Researcher: The target is the 3-octaprenyl-4-hydroxybenzoate carboxy-lyase-like C-terminal domain-containing protein from Pseudomonadota, possibly one domain of a longer chain. The binder is an antibody Fv, a heavy-chain and a light-chain variable domain, and each chain is numbered sequentially from its first residue.
Target sequence: MKQIPFETSLLHQLQAQFPTITDISVNSSGGVQVYLVIAMKPRYEGEARHAILAAMASNLHPKWVIAVDPDIDIRSSAEVEWAQSFRVKPSEDVFVVDRTATAPLDPYTDGAFSSSVGIDATKPFGVEFPDVAEVPGWRDFDLPEIDKR
Starting Fv, heavy-chain then light-chain: VH: DVQLQESGPSLVKPSQTLSLTCSVTGDSVKYFNWSWIRKFPGNRLEYMGYVASSGKTIYNPSLKSRISITRDTSKNQYYLDLNSVTTEDTATYYCANYLLEYWGQGTLVTVSA VL: DIVLTQSPATLSVTPGNSVSLSCRASQSILGSVHWYQQKSHESPRLLIKYAKLRASGIPSRFRGRGRGTRFRLSINSVETEDFGMYFCQQDYRFPLTFGGGTKLEIK
Where does this Fv sit on the target?

Modeller: Mostly on loops. The heavy-chain faces the target's K41 to E45 stretch and the F125/G126 loop. Heavy-chain F32 lies against target R43 and Y44, heavy-chain N33 hydrogen-bonds to the backbone of target R43 and touches target F125, and the side chain of heavy-chain Y50 bonds to the backbone of target G126. The light-chain covers target T22, P70, D71, E79 and K123. There, light-chain R67 forms a salt bridge with target E79, and light-chain S32 hydrogen-bonds to target D71. All of these structures, and every verdict on binding that follows, are computed; no laboratory measurement of affinity backs them.

Researcher: Take heavy-chain A52Y, in CDR-H2. How does that mutant fare?

Modeller: It is predicted to bind much worse, so the starting Fv remains the best design so far. Heavy-chain A52 has no steady contact with the target, and with Y52 in its place the model no longer settles on a trustworthy placement of the Fv. A likely reason is size: a large aromatic ring replaces a methyl group, and this pose may have no room for it.

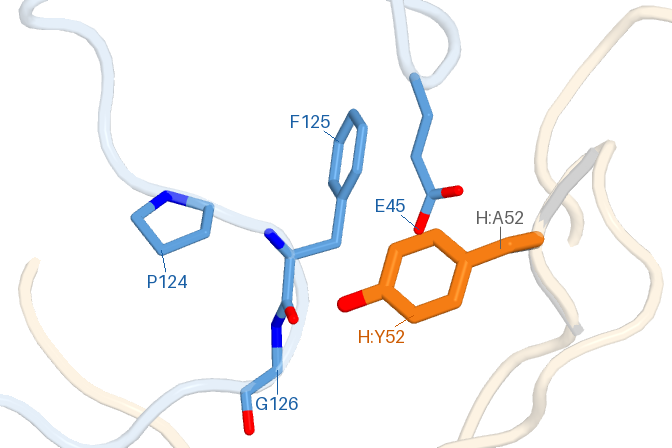
Heavy-chain A52Y laid onto the earlier design's pose, with the old side chain gray, the new one orange, and target residues E45, P124, F125 and G126 blue. Only one of the repeated predictions is pictured each time, with dashes for its possible hydrogen bonds; the description keeps to bonds found in a majority of the models.

Researcher: Two positions along the same loop, what does heavy-chain S54T do?

Modeller: The mutant is expected to leave affinity about where it was, and the swap is not carried forward. Heavy-chain S54 makes only marginal contact with target E45, while T54 rests against it more firmly. Threonine keeps serine's hydroxyl and adds one methyl, probably too small a change to matter much here.

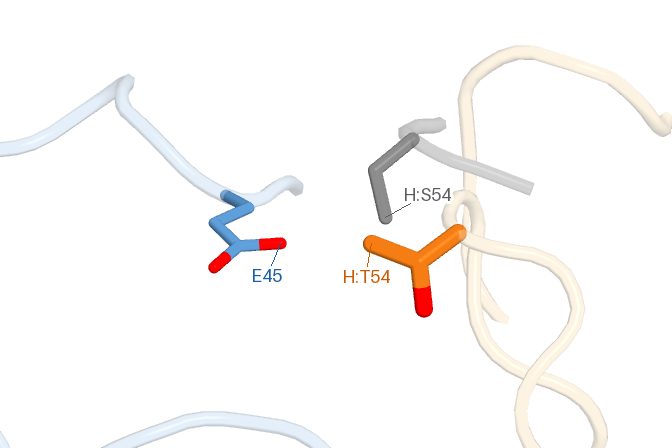
Heavy-chain S54T beside target residue E45.

Researcher: Now the light-chain, with S32K/F94W together: one swap in CDR-L1, one in CDR-L3.

Modeller: The modelled interface deteriorates badly, and the best design so far is unchanged. Light-chain S32 gives up its hydrogen bond to target D71, while light-chain F94 had no steady contact to lose. No reliable pose emerges for the pair. Lysine's positive charge ought to suit target D71, so charge alone does not explain the result, and the two swaps cannot be told apart.

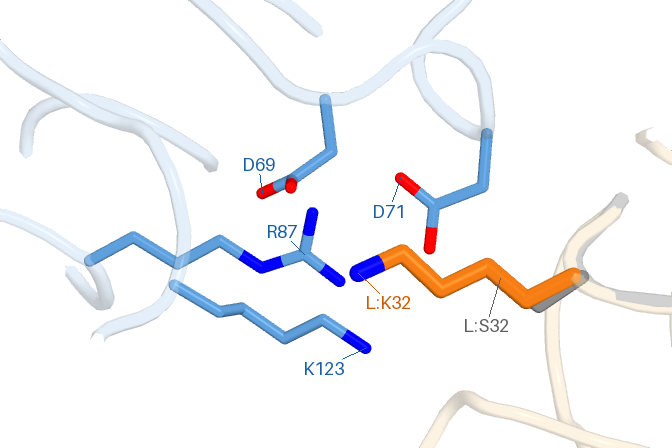
Light-chain S32K laid onto the earlier design's pose, near target residues D69, D71, R87 and K123.

Researcher: What about light-chain L30K, also in CDR-L1?

Modeller: This one is predicted to bind far worse, and it is dropped. Light-chain L30 lies against target D71; once it is K30, the predicted complex loses its definition. Lysine could in principle attract the aspartate, so the trouble may be the loss of a greasy side chain at a spot that is partly buried.

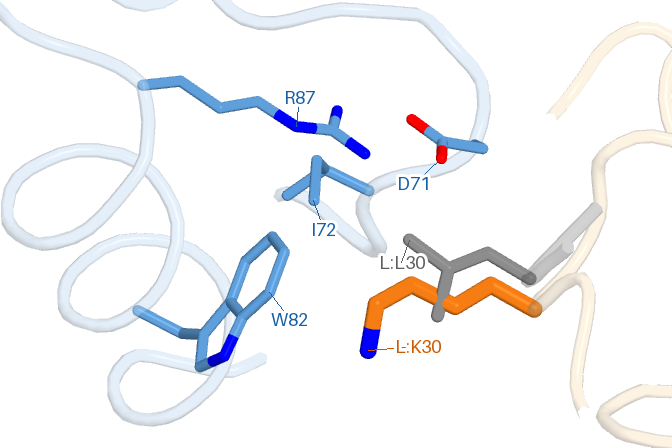
Light-chain L30K near target residues D71, I72, W82 and R87.

Researcher: Light-chain Y50F, in CDR-L2, removes a single hydroxyl. What is its effect?

Modeller: A large one: the mutant is expected to reduce affinity sharply, and Y50 stays. Light-chain Y50 packs against target P70, and F50 has no dependable placement. The ring survives the swap, so the hydroxyl seems to matter, though the listed contacts do not show how.

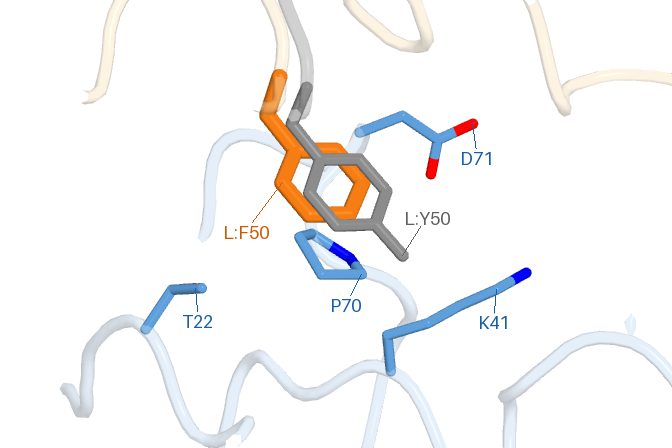
Light-chain Y50F near target residues T22, K41, P70 and D71.

Researcher: And a pair across both chains, heavy-chain Y98F with light-chain Y50V?

Modeller: Again much worse by prediction, with nothing carried forward. Heavy-chain Y98, in CDR-H3, packs on target F125, and light-chain Y50 packs on target P70; neither contact is kept in a confident model. Light-chain V50 lacks both ring and hydroxyl, which fits the previous mutant, but the share due to heavy-chain Y98F remains unknown.

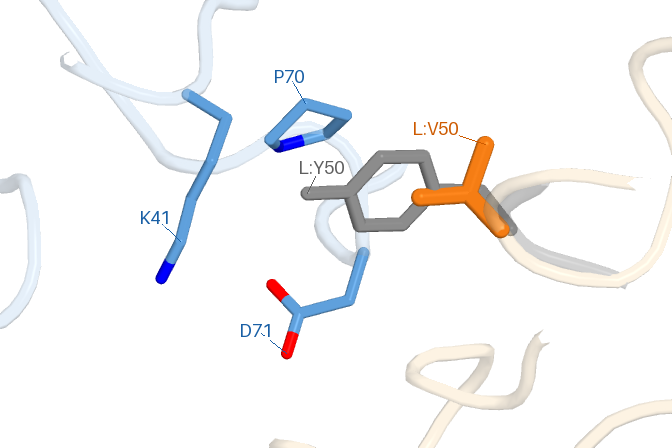
Light-chain Y50V, from the pair with heavy-chain Y98F, laid onto the earlier design's pose near target residues K41, P70 and D71.

Researcher: Staying in CDR-L2, how does light-chain L53P do?

Modeller: Its modelled interface falls apart, so the best design so far keeps L53. That leucine packs on target T22, and the proline version yields no pose worth trusting. Proline is smaller and stiffens the backbone, so it may both shrink the contact and disturb the loop.

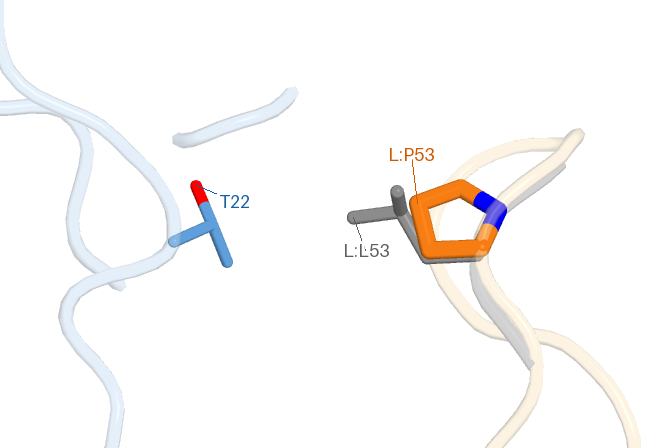
Light-chain L53P laid onto the earlier design's pose, beside target residue T22.

Researcher: Next, two neighbours in CDR-H1: heavy-chain F32L/N33L.

Modeller: The double mutant is predicted to bind far worse and is set aside. Heavy-chain F32 covers target R43 and Y44, while heavy-chain N33 bonds to the backbone of target R43 and touches target F125. With two leucines the placement is lost. The swaps remove an aromatic ring and a polar group at once, and either loss could be to blame.

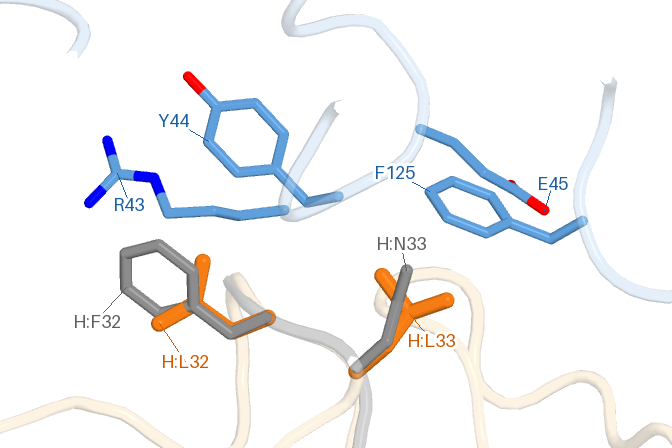
Heavy-chain F32L/N33L laid onto the earlier design's pose, near target residues R43, Y44, E45 and F125.

Researcher: In CDR-L3, what happens with light-chain Y92Q?

Modeller: Affinity is expected to drop steeply, and Y92 is retained. Its backbone hydrogen-bonds to target K123, a bond that glutamine's backbone could also make in principle, yet the model finds no firm pose. The missing piece is therefore probably the aromatic ring.

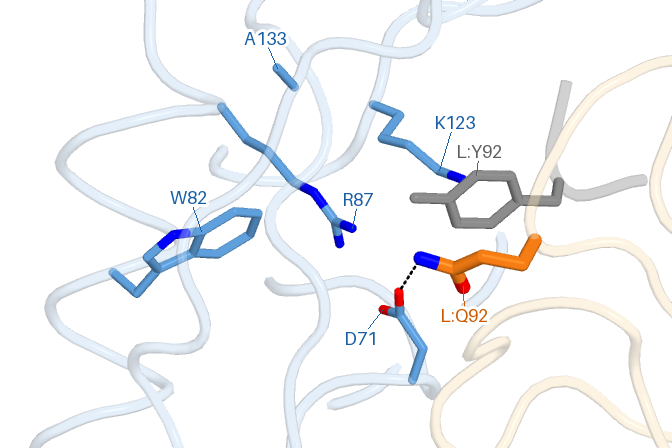
Light-chain Y92Q near target residues D71, W82, R87, K123 and A133.

Researcher: Another pair across the chains: heavy-chain Y31I in CDR-H1 with light-chain S32G in CDR-L1.

Modeller: The modelled interface improves, and this mutant becomes the best design so far. The whole Fv shifts on the target. Heavy-chain Y31 only grazed target Y44, whereas I31 packs on it. Light-chain G32 gives up the hydrogen bond to target D71 and keeps just a faint touch, but its neighbour, light-chain G31, now bonds to target D71 backbone to backbone. Heavy-chain I58 also reaches target E128, and light-chain R67 reaches target D73. A greasier residue beside target Y44 and a smaller one beside target D71 may both help, but nothing here separates them.

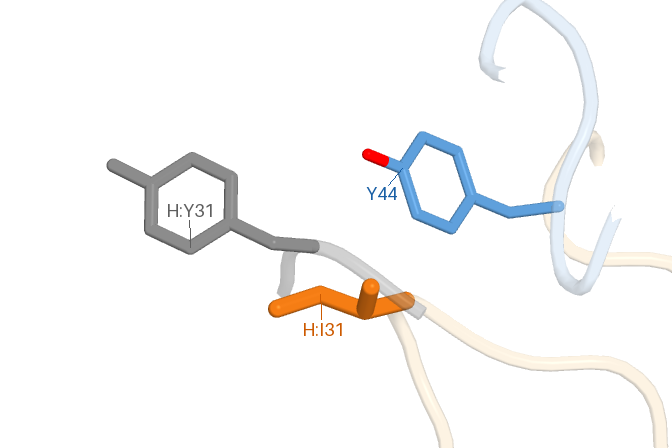
Heavy-chain Y31I, from the pair with light-chain S32G, beside target residue Y44.

Researcher: From that new design, try heavy-chain N33A.

Modeller: It is predicted to bind better, and it takes over as the best design so far. After the earlier shift, heavy-chain N33 was only packing on target F125, without its bond to the backbone of target R43. A33 still packs on target F125, and the pose moves again: heavy-chain A52 now touches target F125, and heavy-chain S53 hydrogen-bonds to target E45 through both its side chain and its backbone. A small, nonpolar residue probably lets the heavy-chain loops settle closer.

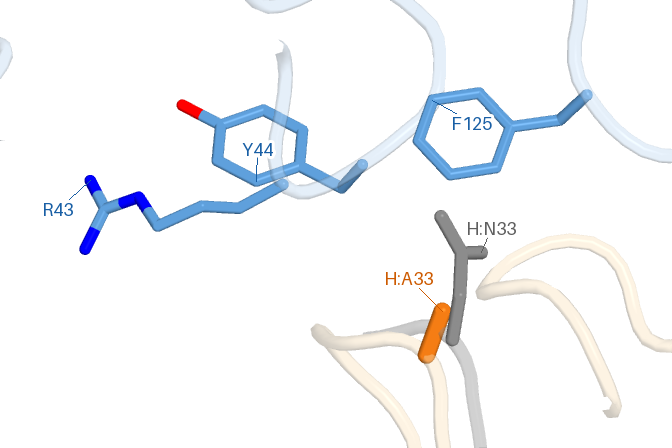
Heavy-chain N33A near target residues R43, Y44 and F125.

Researcher: With the pose moved, does heavy-chain A52Y behave differently?

Modeller: Yes, this time the mutant is expected to match the best design so far, though not to beat it, so A52 stays. Heavy-chain Y52 now finds a place, packing on target E45, F125 and G126, and heavy-chain K56 gains a salt bridge with target E45. In exchange, heavy-chain S53 loses hydrogen bonds with target E45 and its packing on target Y44. Those gains and losses plausibly cancel.

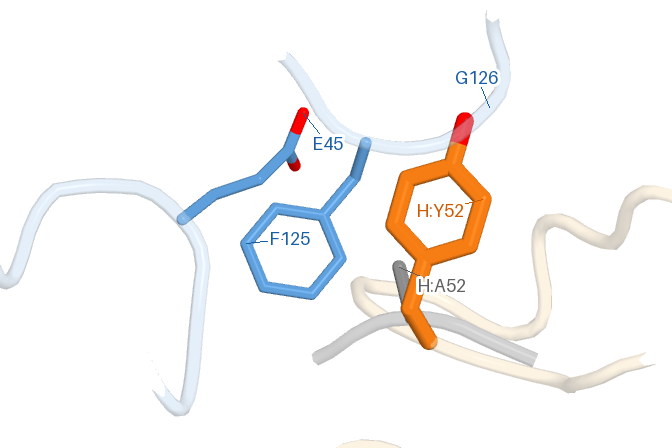
Heavy-chain A52Y in the shifted pose, near target residues E45, F125 and G126.

Researcher: And light-chain Y92F, which keeps the ring but not the hydroxyl?

Modeller: Predicted binding is essentially unchanged, and the swap is not adopted. Both Y92 and F92 pack on target W82 and hydrogen-bond through the backbone to target K123. Set beside the glutamine mutant, this suggests that the ring matters here and the hydroxyl does not.

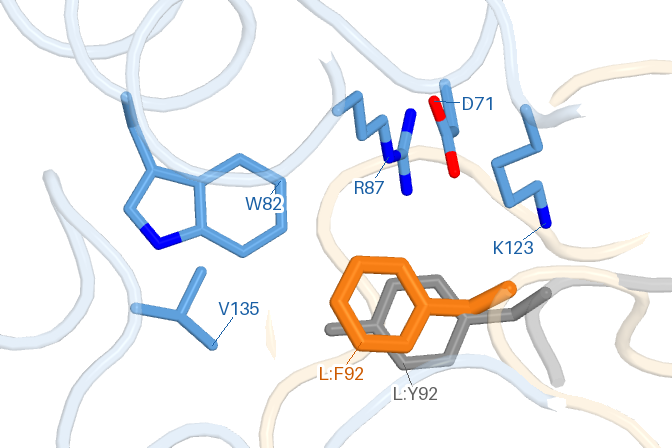
Light-chain Y92F near target residues D71, W82, R87, K123 and V135.

Researcher: Light-chain F94L, further along CDR-L3?

Modeller: No real change is expected in affinity, so F94 remains. It has no steady contact with the target, and L94 adds only a glancing touch on target V127 and E128. A residue this far out of the interface likely has little to offer.

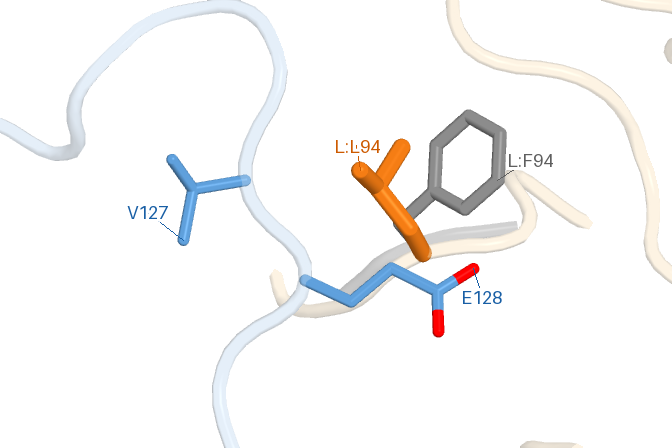
Light-chain F94L near target residues V127 and E128.

Researcher: Back in CDR-H1, what if heavy-chain A33 grows to leucine, A33L?

Modeller: The mutant is predicted to bind far worse, and A33 holds its place. Heavy-chain L33 packs on target Y44 as well as F125, so it gains local contact. Elsewhere, heavy-chain A52 comes off target F125, and heavy-chain S53 loses its packing on target Y44 and its bond to the backbone of target E45. The extra bulk probably pushes the neighbouring loop away.

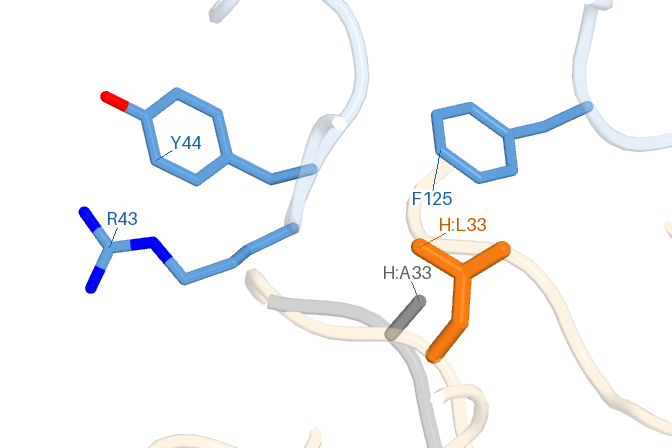
Heavy-chain A33L near target residues R43, Y44 and F125.

Researcher: Then two acids in CDR-L1, light-chain L30D/G32E.

Modeller: The modelled interface deteriorates severely, and neither swap is kept. Light-chain L30 packs on target D71 and light-chain G32 sits close by; with D30 and E32 the placement is no longer credible. Negative charges next to target D71 should repel it, though the pair does not show which acid does more harm.

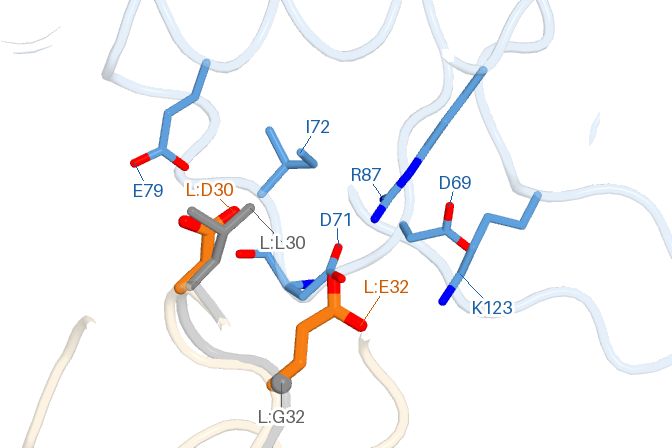
Light-chain L30D/G32E laid onto the earlier design's pose, near target residues D69, D71, I72, E79, R87 and K123.

Researcher: And light-chain R93A, in CDR-L3?

Modeller: It is predicted to bind about as well as before, so R93 stays. The salt bridge from light-chain R93 to target D131 disappears, leaving A93 merely packed against that residue. Meanwhile light-chain D91 forms a salt bridge with target K41, which may make up for the loss.

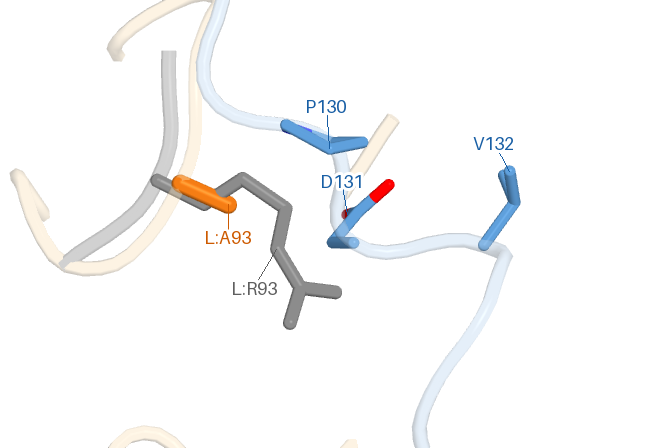
Light-chain R93A near target residues P130, D131 and V132.

Researcher: Which design stands at the end?

Modeller: The one carrying heavy-chain Y31I/N33A and light-chain S32G. It is predicted to bind far better than the starting Fv, with a confidently modelled interface.
Final Fv, heavy-chain then light-chain: VH: DVQLQESGPSLVKPSQTLSLTCSVTGDSVKIFAWSWIRKFPGNRLEYMGYVASSGKTIYNPSLKSRISITRDTSKNQYYLDLNSVTTEDTATYYCANYLLEYWGQGTLVTVSA VL: DIVLTQSPATLSVTPGNSVSLSCRASQSILGGVHWYQQKSHESPRLLIKYAKLRASGIPSRFRGRGRGTRFRLSINSVETEDFGMYFCQQDYRFPLTFGGGTKLEIK

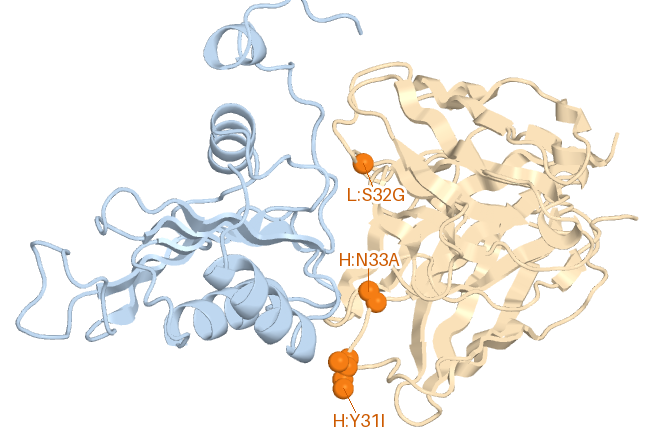
The whole final complex, target pale blue and binder pale orange, with the side chains that differ from the start as orange spheres.

Researcher: So what does this target want from a binder?

Modeller: On the heavy-chain side, the predictions favor a small residue at position 33, against target F125: alanine does well and leucine does not. Position 31 may prefer a greasy residue against target Y44, though isoleucine arrived together with the light-chain glycine. Heavy-chain S53 and S54 hydrogen-bond to target E45 in the final model, and heavy-chain Y50 holds the backbone of target G126, so small polar groups and a tyrosine serve well there. Position 52 tolerates a large ring only in the shifted pose. Heavy-chain F32 and Y98 look useful, but they were changed only alongside other residues.

On the light-chain side, the predictions favor leucine at 30 and 53, a full tyrosine at 50, and an aromatic ring at 92, with or without its hydroxyl. Position 32 accepts glycine beside target D71; lysine and glutamate there appeared only in failing pairs, so the case against them is suggestive. Light-chain R67 keeps its salt bridge with target E79 and was never varied. Light-chain 93 and 94 look forgiving, at least for alanine and leucine respectively.

What to avoid is bulk at heavy-chain 33, charge at light-chain 30, and proline at light-chain 53.